# Nanobody design against a Pseudonocardia stress-response A/B barrel domain-containing protein

Target sequence: MLSHTVLFRLRRPFDDEQRAEFVAALRTFAAEAPLTAGPMTVTVNLGVRDPANARFADAALSATFTDAETFTSYLKHPRHQVLATEVLEPACASWLSLQAEVS

Starting nanobody, numbered sequentially along the chain: QVQLQESGGGLVQAGGSLRLSCAASGTSFFILGAGWYRQAPGKERELVASIRLFFGPEYADSVKGRFTISRDNAKNTVYLQMNSLKPEDTAVYYCAVKGLFRTPTDGGFDYWGQGTQVTVSS

Structure prediction before any mutation:
């Protein structure tokens, strides 16, 4: 099993409406994300620590995949490409992505 | 499959107002962008107003200040508020949307309505 986690940092300035639109688009995508081995989870920074600090992400996306080949197919999937070009690229200043073996 | 249905067109006197609606139905999706286009007899289809995720609306110069585009993703609906209408606004108005689909089926991302007639009399 492959674990996929992405931490997103949004562009500044993004107002509350733009941030809400980003989260809603992520959650719509995650609800029926292609090729995952279970549910895809979207989480949002609670703002407990100083949100201006560049070390803190604004949101995260987590999922598992059967293997690296399936994950590669997910990255190339048309629905992922639309998310990347229409949501992630316009909204994100940066991101960190991790693929790890689970078991 | 997404289907778009425009409504709110009709006959109105110059200086009047109309509100066009474009309701999307079918499989669940999220509107990433939308536009209103119009085509008068003998002319090419032109973009009147557009809106997309994260960015404010854009308008054709001929309608700026008179028309307002908006969207409501909870209702999967796009609107065009048209104020201070002029006879030269007479056209068939078409809604177009680009969406993020929740189903595994990969449909096209640009869908068009059938059009609604707007007629502005002197």
């Amino acid at each position: 099993m492959l674990s996929h986690t992405v931490l997103f940092r949004l562009r500044r300035p993004f107002d509350d409406e733009q941030r809400a639109e980003f989260v809603a688009a992520l959650r719509t995508f995650a609800a029926e994300a292609p090729l995952t081995a279970g549910p895809m989870t979207v989480t949002v920074n609670l703002g407990v620590r100083d949100p201006a600090n560049a070390r803190f992400a604004d949101a995260a996306l987590s999922a598992t995949f059967t293997d690296a080949e399936t994950f590669t197919s997910y990255l190339k999937h048309p629905r992922h490409q639309v998310l990347a070009t229409e949501v992630l690229e316009p909204a994100c200043a940066s991101w960190l992505s991790l693929q790890a073996e689970v078991s | 499959q997404v289907q778009l249905q425009e409504s709110g067109g009709g006959l109105v006197q110059a200086g009047g107002s109309l509100r066009l609606s474009c309701a999307a139905s079918g499989t669940s999706f999220f509107i990433l962008g939308a536009g209103w286009y119009r085509q008068a007899p003998g002319k090419e289809r032109e973009l009147v107003a557009s809106i997309r995720l994260f960015f404010g609306p854009e308008y054709a110069d001929s309608v700026k200040g008179r028309f307002t585009i908006s969207r409501d993703n909870a209702k999967n609906t796009v609107y065009l508020q048209m104020n201070s209408l002029k006879p030269e606004d007479t056209a068939v108005y078409y809604c177009a949307v680009k969406g993020l689909f929740r189903t595994p089926t990969d449909g096209g991302f640009d869908y068009w309505g059938q059009g609604t007639q707007v007629t502005v009399s002197s």

All structures and effects described here came from computational prediction, and binding was never measured.

## 1. F54T and T103Y

In the starting design, the first reference, CDR2 residue F54 lay against target F14, Q18, E21, F22, V87, P90 and A91, its backbone hydrogen-bonding to Q18 and E21. T103 in CDR3 had no stable contact. Together the replacements were predicted to impair binding severely, and the variant could not be docked reliably. Threonine probably left much of that largely hydrophobic pocket empty, although T103Y may have contributed.

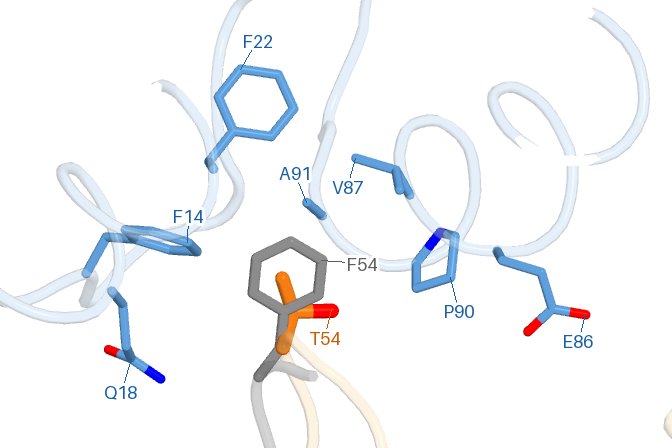
F54T, with the old side chain in gray, the new one in orange, and target residues including F14, F22 and P90 in blue. Each close-up shows one of several predicted models, with close polar atoms joined by dashes; the discussion ignores those that don't recur across predictions.

## 2. T105V

CDR3 residue T105 made no lasting contact with the target. Valine left predicted binding about the same. It stayed clear of the target too, so exchanging a hydroxyl for a methyl apparently mattered little.

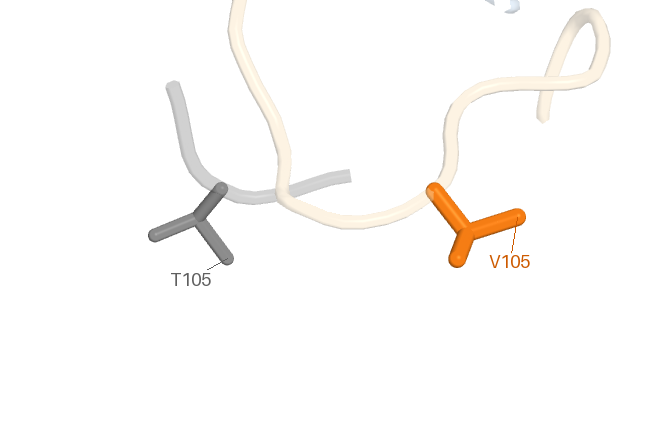
T105V, with the old binder overlaid on the new pose and no target residue near enough to show.

## 3. P104T and D106S

Neither P104 nor D106, both in CDR3, engaged the target consistently. The pair was predicted to have little effect on binding. The new residues also found no partner, and binder K98 lost its salt bridge to target E86 at no evident cost.

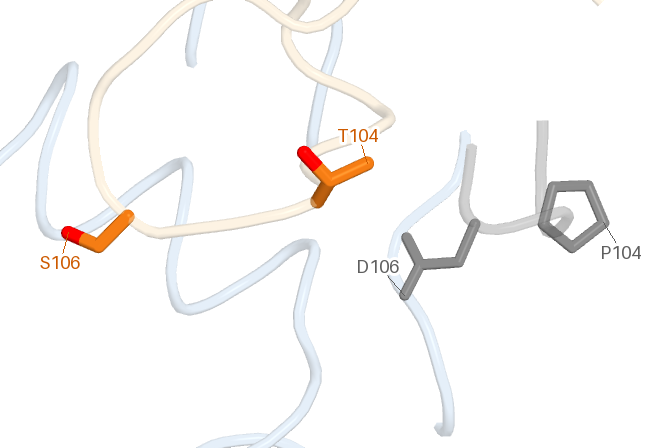
P104T and D106S, with the old binder overlaid on the new pose and no target residue within range.

## 4. T103G

T103 of the binder had no regular partner on the target. Predicted binding was essentially unchanged with glycine, and the starting design remained the reference. G103 grazed target P78 and V82, probably too lightly to matter, and the binder's K98 salt bridge again disappeared.

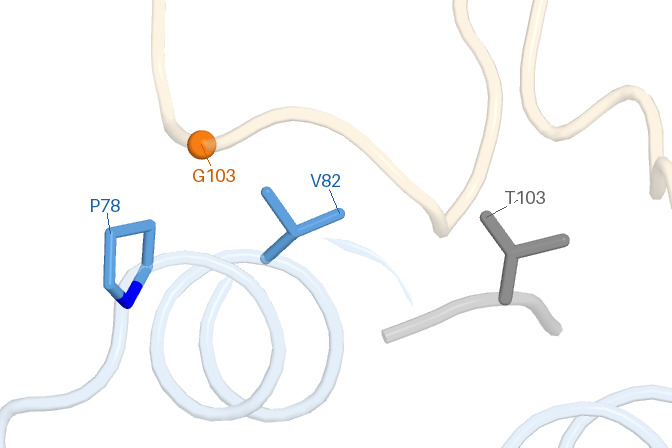
T103G near target P78 and V82, with the old binder overlaid on the new pose.

## 5. L53Y

L53 in CDR2 rested against target E21. Tyrosine was predicted to impair binding. No trustworthy pose emerged, so the cause was uncertain, but a large ring may have been hard to fit beside binder F54.

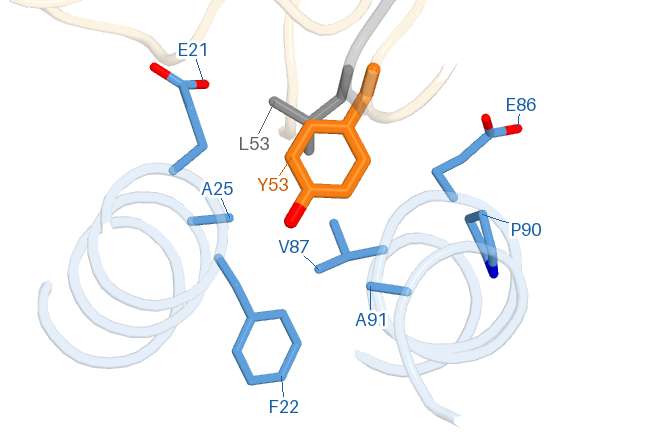
L53Y with nearby target residues including E21, A25 and V87.

## 6. L32I and F55R

CDR1 residue L32 leaned on target E86, while F55 in CDR2 only brushed target P90. This variant was predicted to improve binding and became the reference.

I32 kept the E86 contact, and R55 lay more fully against P90. Binder K98 reached target V82, and binder L100 reached A25. In exchange, K98 lost its salt bridge, and F54 lost its contact with V87 and its backbone bond to Q18. Arginine's long, charged side chain may have suited this acidic surface, but neither replacement was tested alone.

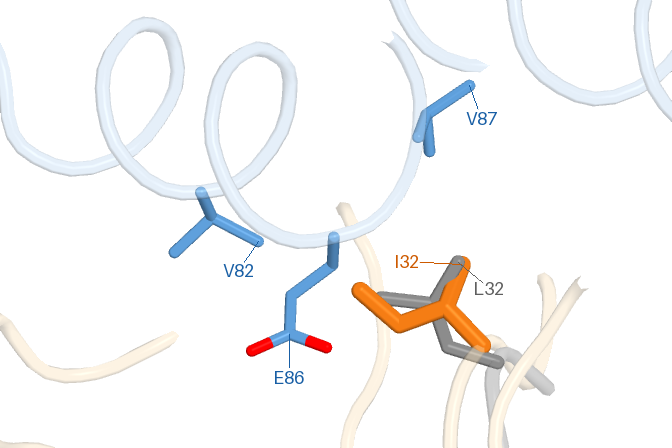
L32I beside target V82, E86 and V87.

## 7. F101N and T105V

In CDR3, F101 touched target T28, E32 and R79, and T105 now skimmed P78. The prediction was for improved binding, so both replacements were carried forward.

N101 hydrogen-bonded to the backbone of target T28, V105 had no stable contact, and binder K98 lost touch with V82. A small amide plausibly suited these polar surroundings better than a phenyl ring. T105V had been neutral in variant 2, which pointed toward F101N, though on a different background.

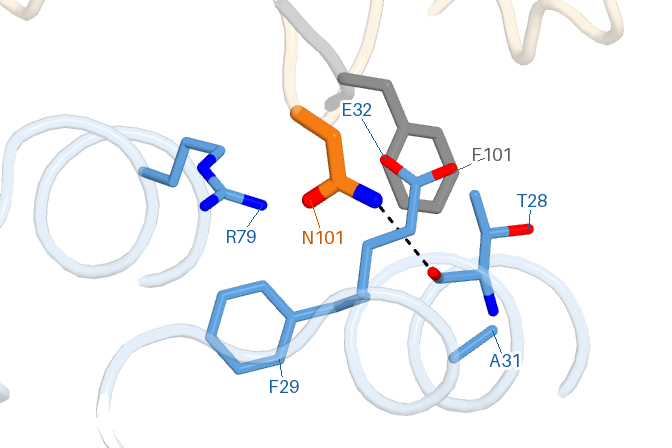
F101N among target residues including T28, E32 and R79.

## 8. P104T

Binder P104 had only marginal contact with target V82. On this reference, threonine was predicted to improve binding, and it was retained.

T104 had no consistent contact itself, but binder R102 gained a salt bridge to target E32. Removing proline's backbone constraint may have let CDR3 bring the arginine into place. The same replacement had brought no gain in variant 3, so its value seemed to depend on the surrounding sequence.

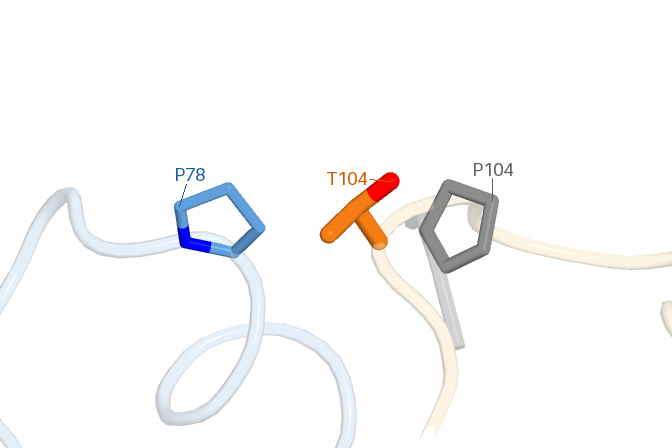
P104T near target P78.

## 9. F54W and L100Y

Binder F54 occupied the pocket formed by target F14, Q18, E21, F22, P90 and A91, and L100 in CDR3 sat against target A25, T28, F29 and L83. Enlarging both was predicted to impair binding.

W54 added contact with V87 and a hydrogen bond to E21. Y100 hydrogen-bonded to the backbone of A25 and extended to R79, V82 and V87. However, binder N101 lost its hold on T28 and R79, and R102 lost its salt bridge. The extra bulk may have displaced CDR3, outweighing the added contacts.

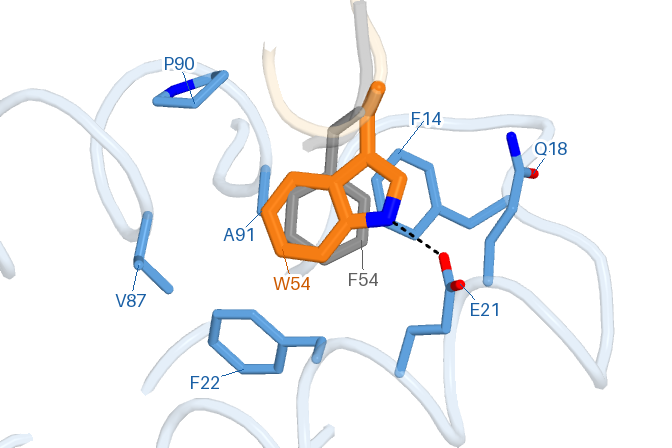
F54W surrounded by target residues including F14, E21, F22 and V87.

## 10. R52Y and L53G

In CDR2, R52 formed a salt bridge with target E86, and L53 lightly touched E21, A25, E86, V87 and P90. A large impairment of binding was predicted for the pair.

Y52 met E86 without a complementary charge, and G53 hardly reached it. Binder F54 moved away from target F14 and Q18 toward A25 and E86, and the binder's R102 salt bridge broke. Losing both the charge and the leucine's support probably unseated the loop, though their shares could not be separated.

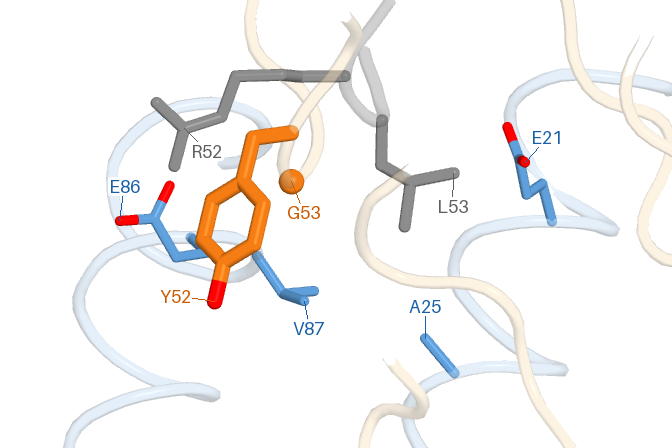
R52Y and L53G near target E21, A25, E86 and V87.

## 11. G99L and T103G

G99 in CDR3 had no persistent contact, whereas T103 by now rested on target V82. Binding was predicted to improve, making this variant the reference.

L99 also stayed off the target, G103 only brushed V82, and binder L53 settled back against E21. These contacts did not explain the gain well. Moving the flexible glycine along the loop may have favored its bound shape.

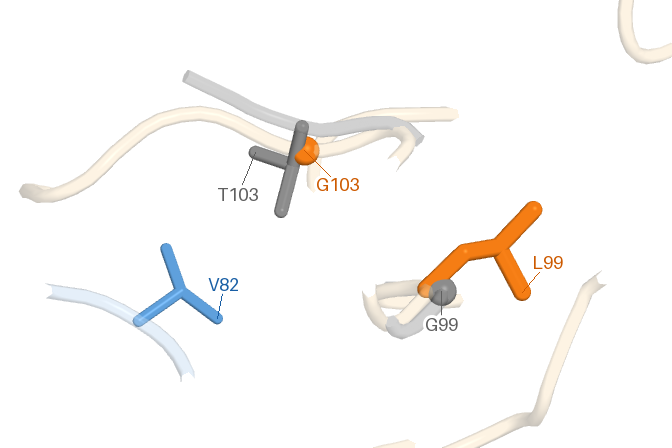
G99L and T103G with target V82.

## 12. L100V and T104V

Binder L100 contacted target A25, T28, F29 and L83, while T104 just reached V82. The two valines made no appreciable difference to predicted binding and were not kept.

V100 retained only T28, and V104 still grazed V82. Binder K98 gained contact with V82, and N101 switched its hydrogen bond from the T28 backbone to E32. These adjustments may have offset the shorter reach at position 100.

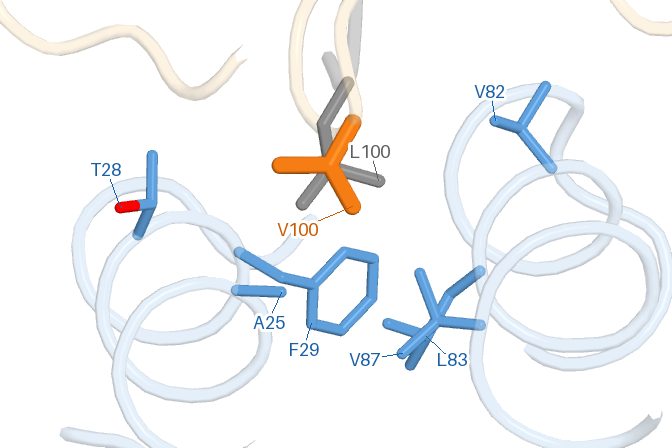
L100V facing target residues including A25, T28, F29 and L83.

## 13. L100W

The reference still had L100 between target A25, T28, F29 and L83. Tryptophan was predicted to impair binding sharply.

Despite its size, W100 touched only T28 and F29. The binder lost the L53 contact with E21, the N101 hydrogen bond and the R102 salt bridge, although F54 regained V87. The indole was probably too large for the space between the target's helices, echoing the disruption in variant 9.

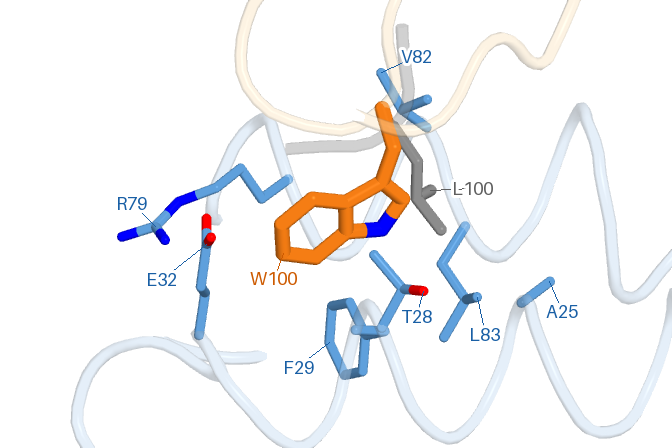
L100W among target residues including T28, F29, R79 and L83.

## 14. S28G, F29L and P57A

In the binder's CDR1, S28 skimmed target E32 and F29 skimmed target T28. P57 in CDR2 had no regular contact. The three replacements were predicted to improve binding, and all entered the reference.

Binder G28 lightly touched target T28 and E32, while L29 and A57 made no lasting contact. The contacts offered no clear explanation, and the benefit may have come from loop conformation.

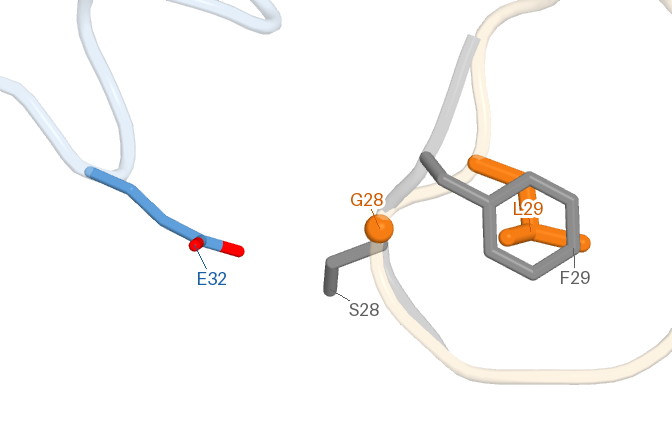
S28G and F29L in the binder, near target E32.

## 15. F54M, R55Y and L100I

Binder F54 filled its pocket beside target F14 and F22, R55 lay on P90 and hydrogen-bonded to the T85 backbone, and L100 touched target A25, T28, F29 and L83. Impaired binding was predicted for this combination.

M54 kept only Q18 and A91, Y55 kept P90 but lacked the hydrogen bond, and I100 no longer reached L83. Binder L53 gained V87. The poorly filled pocket was a plausible cause, but all three positions had given something up.

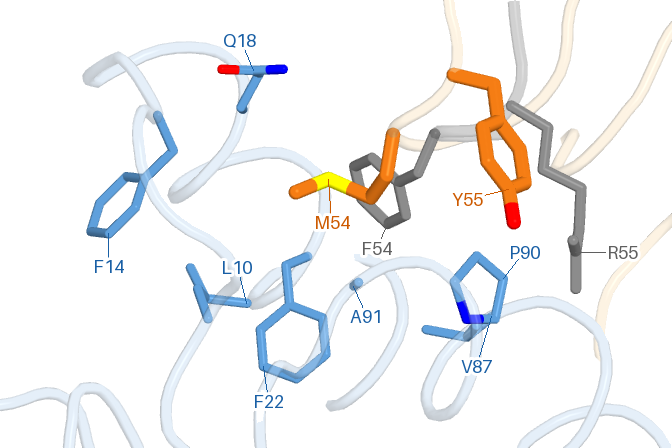
F54M and R55Y with target residues including F14, Q18, P90 and A91.

## 16. K98R

K98 in CDR3 lay against target E86 without a salt bridge. With arginine, predicted binding stayed about level, so lysine remained. R98 did form the bridge, but it may have added little because binder R52 already paired with that glutamate.

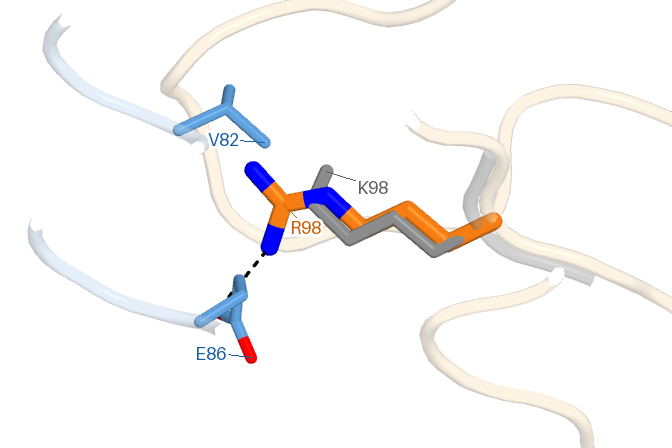
K98R beside target V82 and E86.

## 17. G28K and N101D

Binder G28 grazed target T28 and E32, while N101 hydrogen-bonded to the T28 backbone and touched R79. Introducing the two charges was predicted to impair binding.

K28 formed a salt bridge with E32 and D101 formed one with R79, but the backbone hydrogen bond and the binder's R102 bridge to E32 were lost. Lysine may have competed with R102, and aspartate lacked the amide that could donate a hydrogen bond.

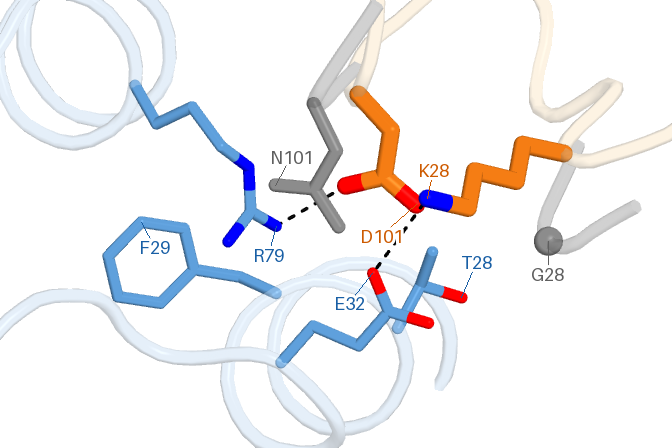
G28K and N101D near target T28, F29, E32 and R79.

## 18. I32V and R102P

I32 in CDR1 rested on target E86, and R102 in CDR3 paired with target E32. The variant was predicted to impair binding.

V32 preserved the E86 contact and binder L100 gained V82, but P102 had no stable partner. The missing salt bridge, perhaps with proline's constraint on the loop, was the likelier cause, although I32V was not tested separately.

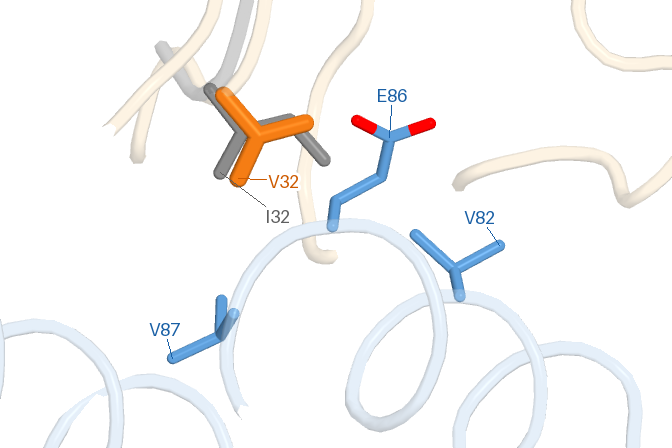
I32V beside target V82, E86 and V87.

## The best design and the target's preferences

Variant 14 was the best overall, with a confidently modelled interface and much better predicted binding than the start. It carried S28G, F29L, L32I, F55R, P57A, G99L, F101N, T103G, P104T and T105V.

Final sequence: QVQLQESGGGLVQAGGSLRLSCAASGTGLFIIGAGWYRQAPGKERELVASIRLFRGAEYADSVKGRFTISRDNAKNTVYLQMNSLKPEDTAVYYCAVKLLNRGTVDGGFDYWGQGTQVTVSS

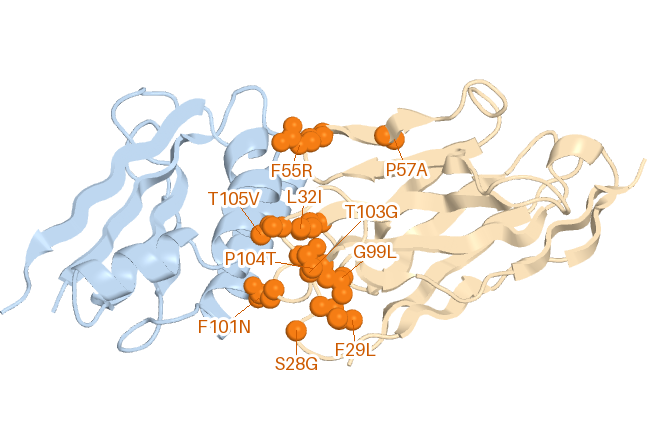
The final complex, with the target in pale blue, the binder in pale orange and side chains that differ from the start as orange spheres.

The predictions favored hydrophobic side chains fitted to a largely helical target surface: phenylalanine at binder position 54 in the pocket by target F14, F22, P90 and A91, leucine beside it at 53, and a modest aliphatic residue at 100 facing target A25, T28, F29 and L83. Binder F30 on target A24, A25 and T28 was never varied. Binder I32 and K98 covered E86, and V105 ultimately lay against P78 and Q81.

Around this core, the favored design paired binder arginines with target glutamates: R52 with E86, R102 with E32, and the untested framework residue R71 with E21. It also had hydrogen bonds from binder R55 and N101 to the target backbone at T85 and T28. Several gains came with replacements that scarcely touched the target, suggesting that loop shape mattered too.

The predictions argued against large aromatics at binder positions 53 and 100, and against combinations that replaced F54 or R52. Extra contacts and salt bridges were no guarantee of better predicted binding, and every variant that broke the bridge from binder R102 to target E32 fared worse.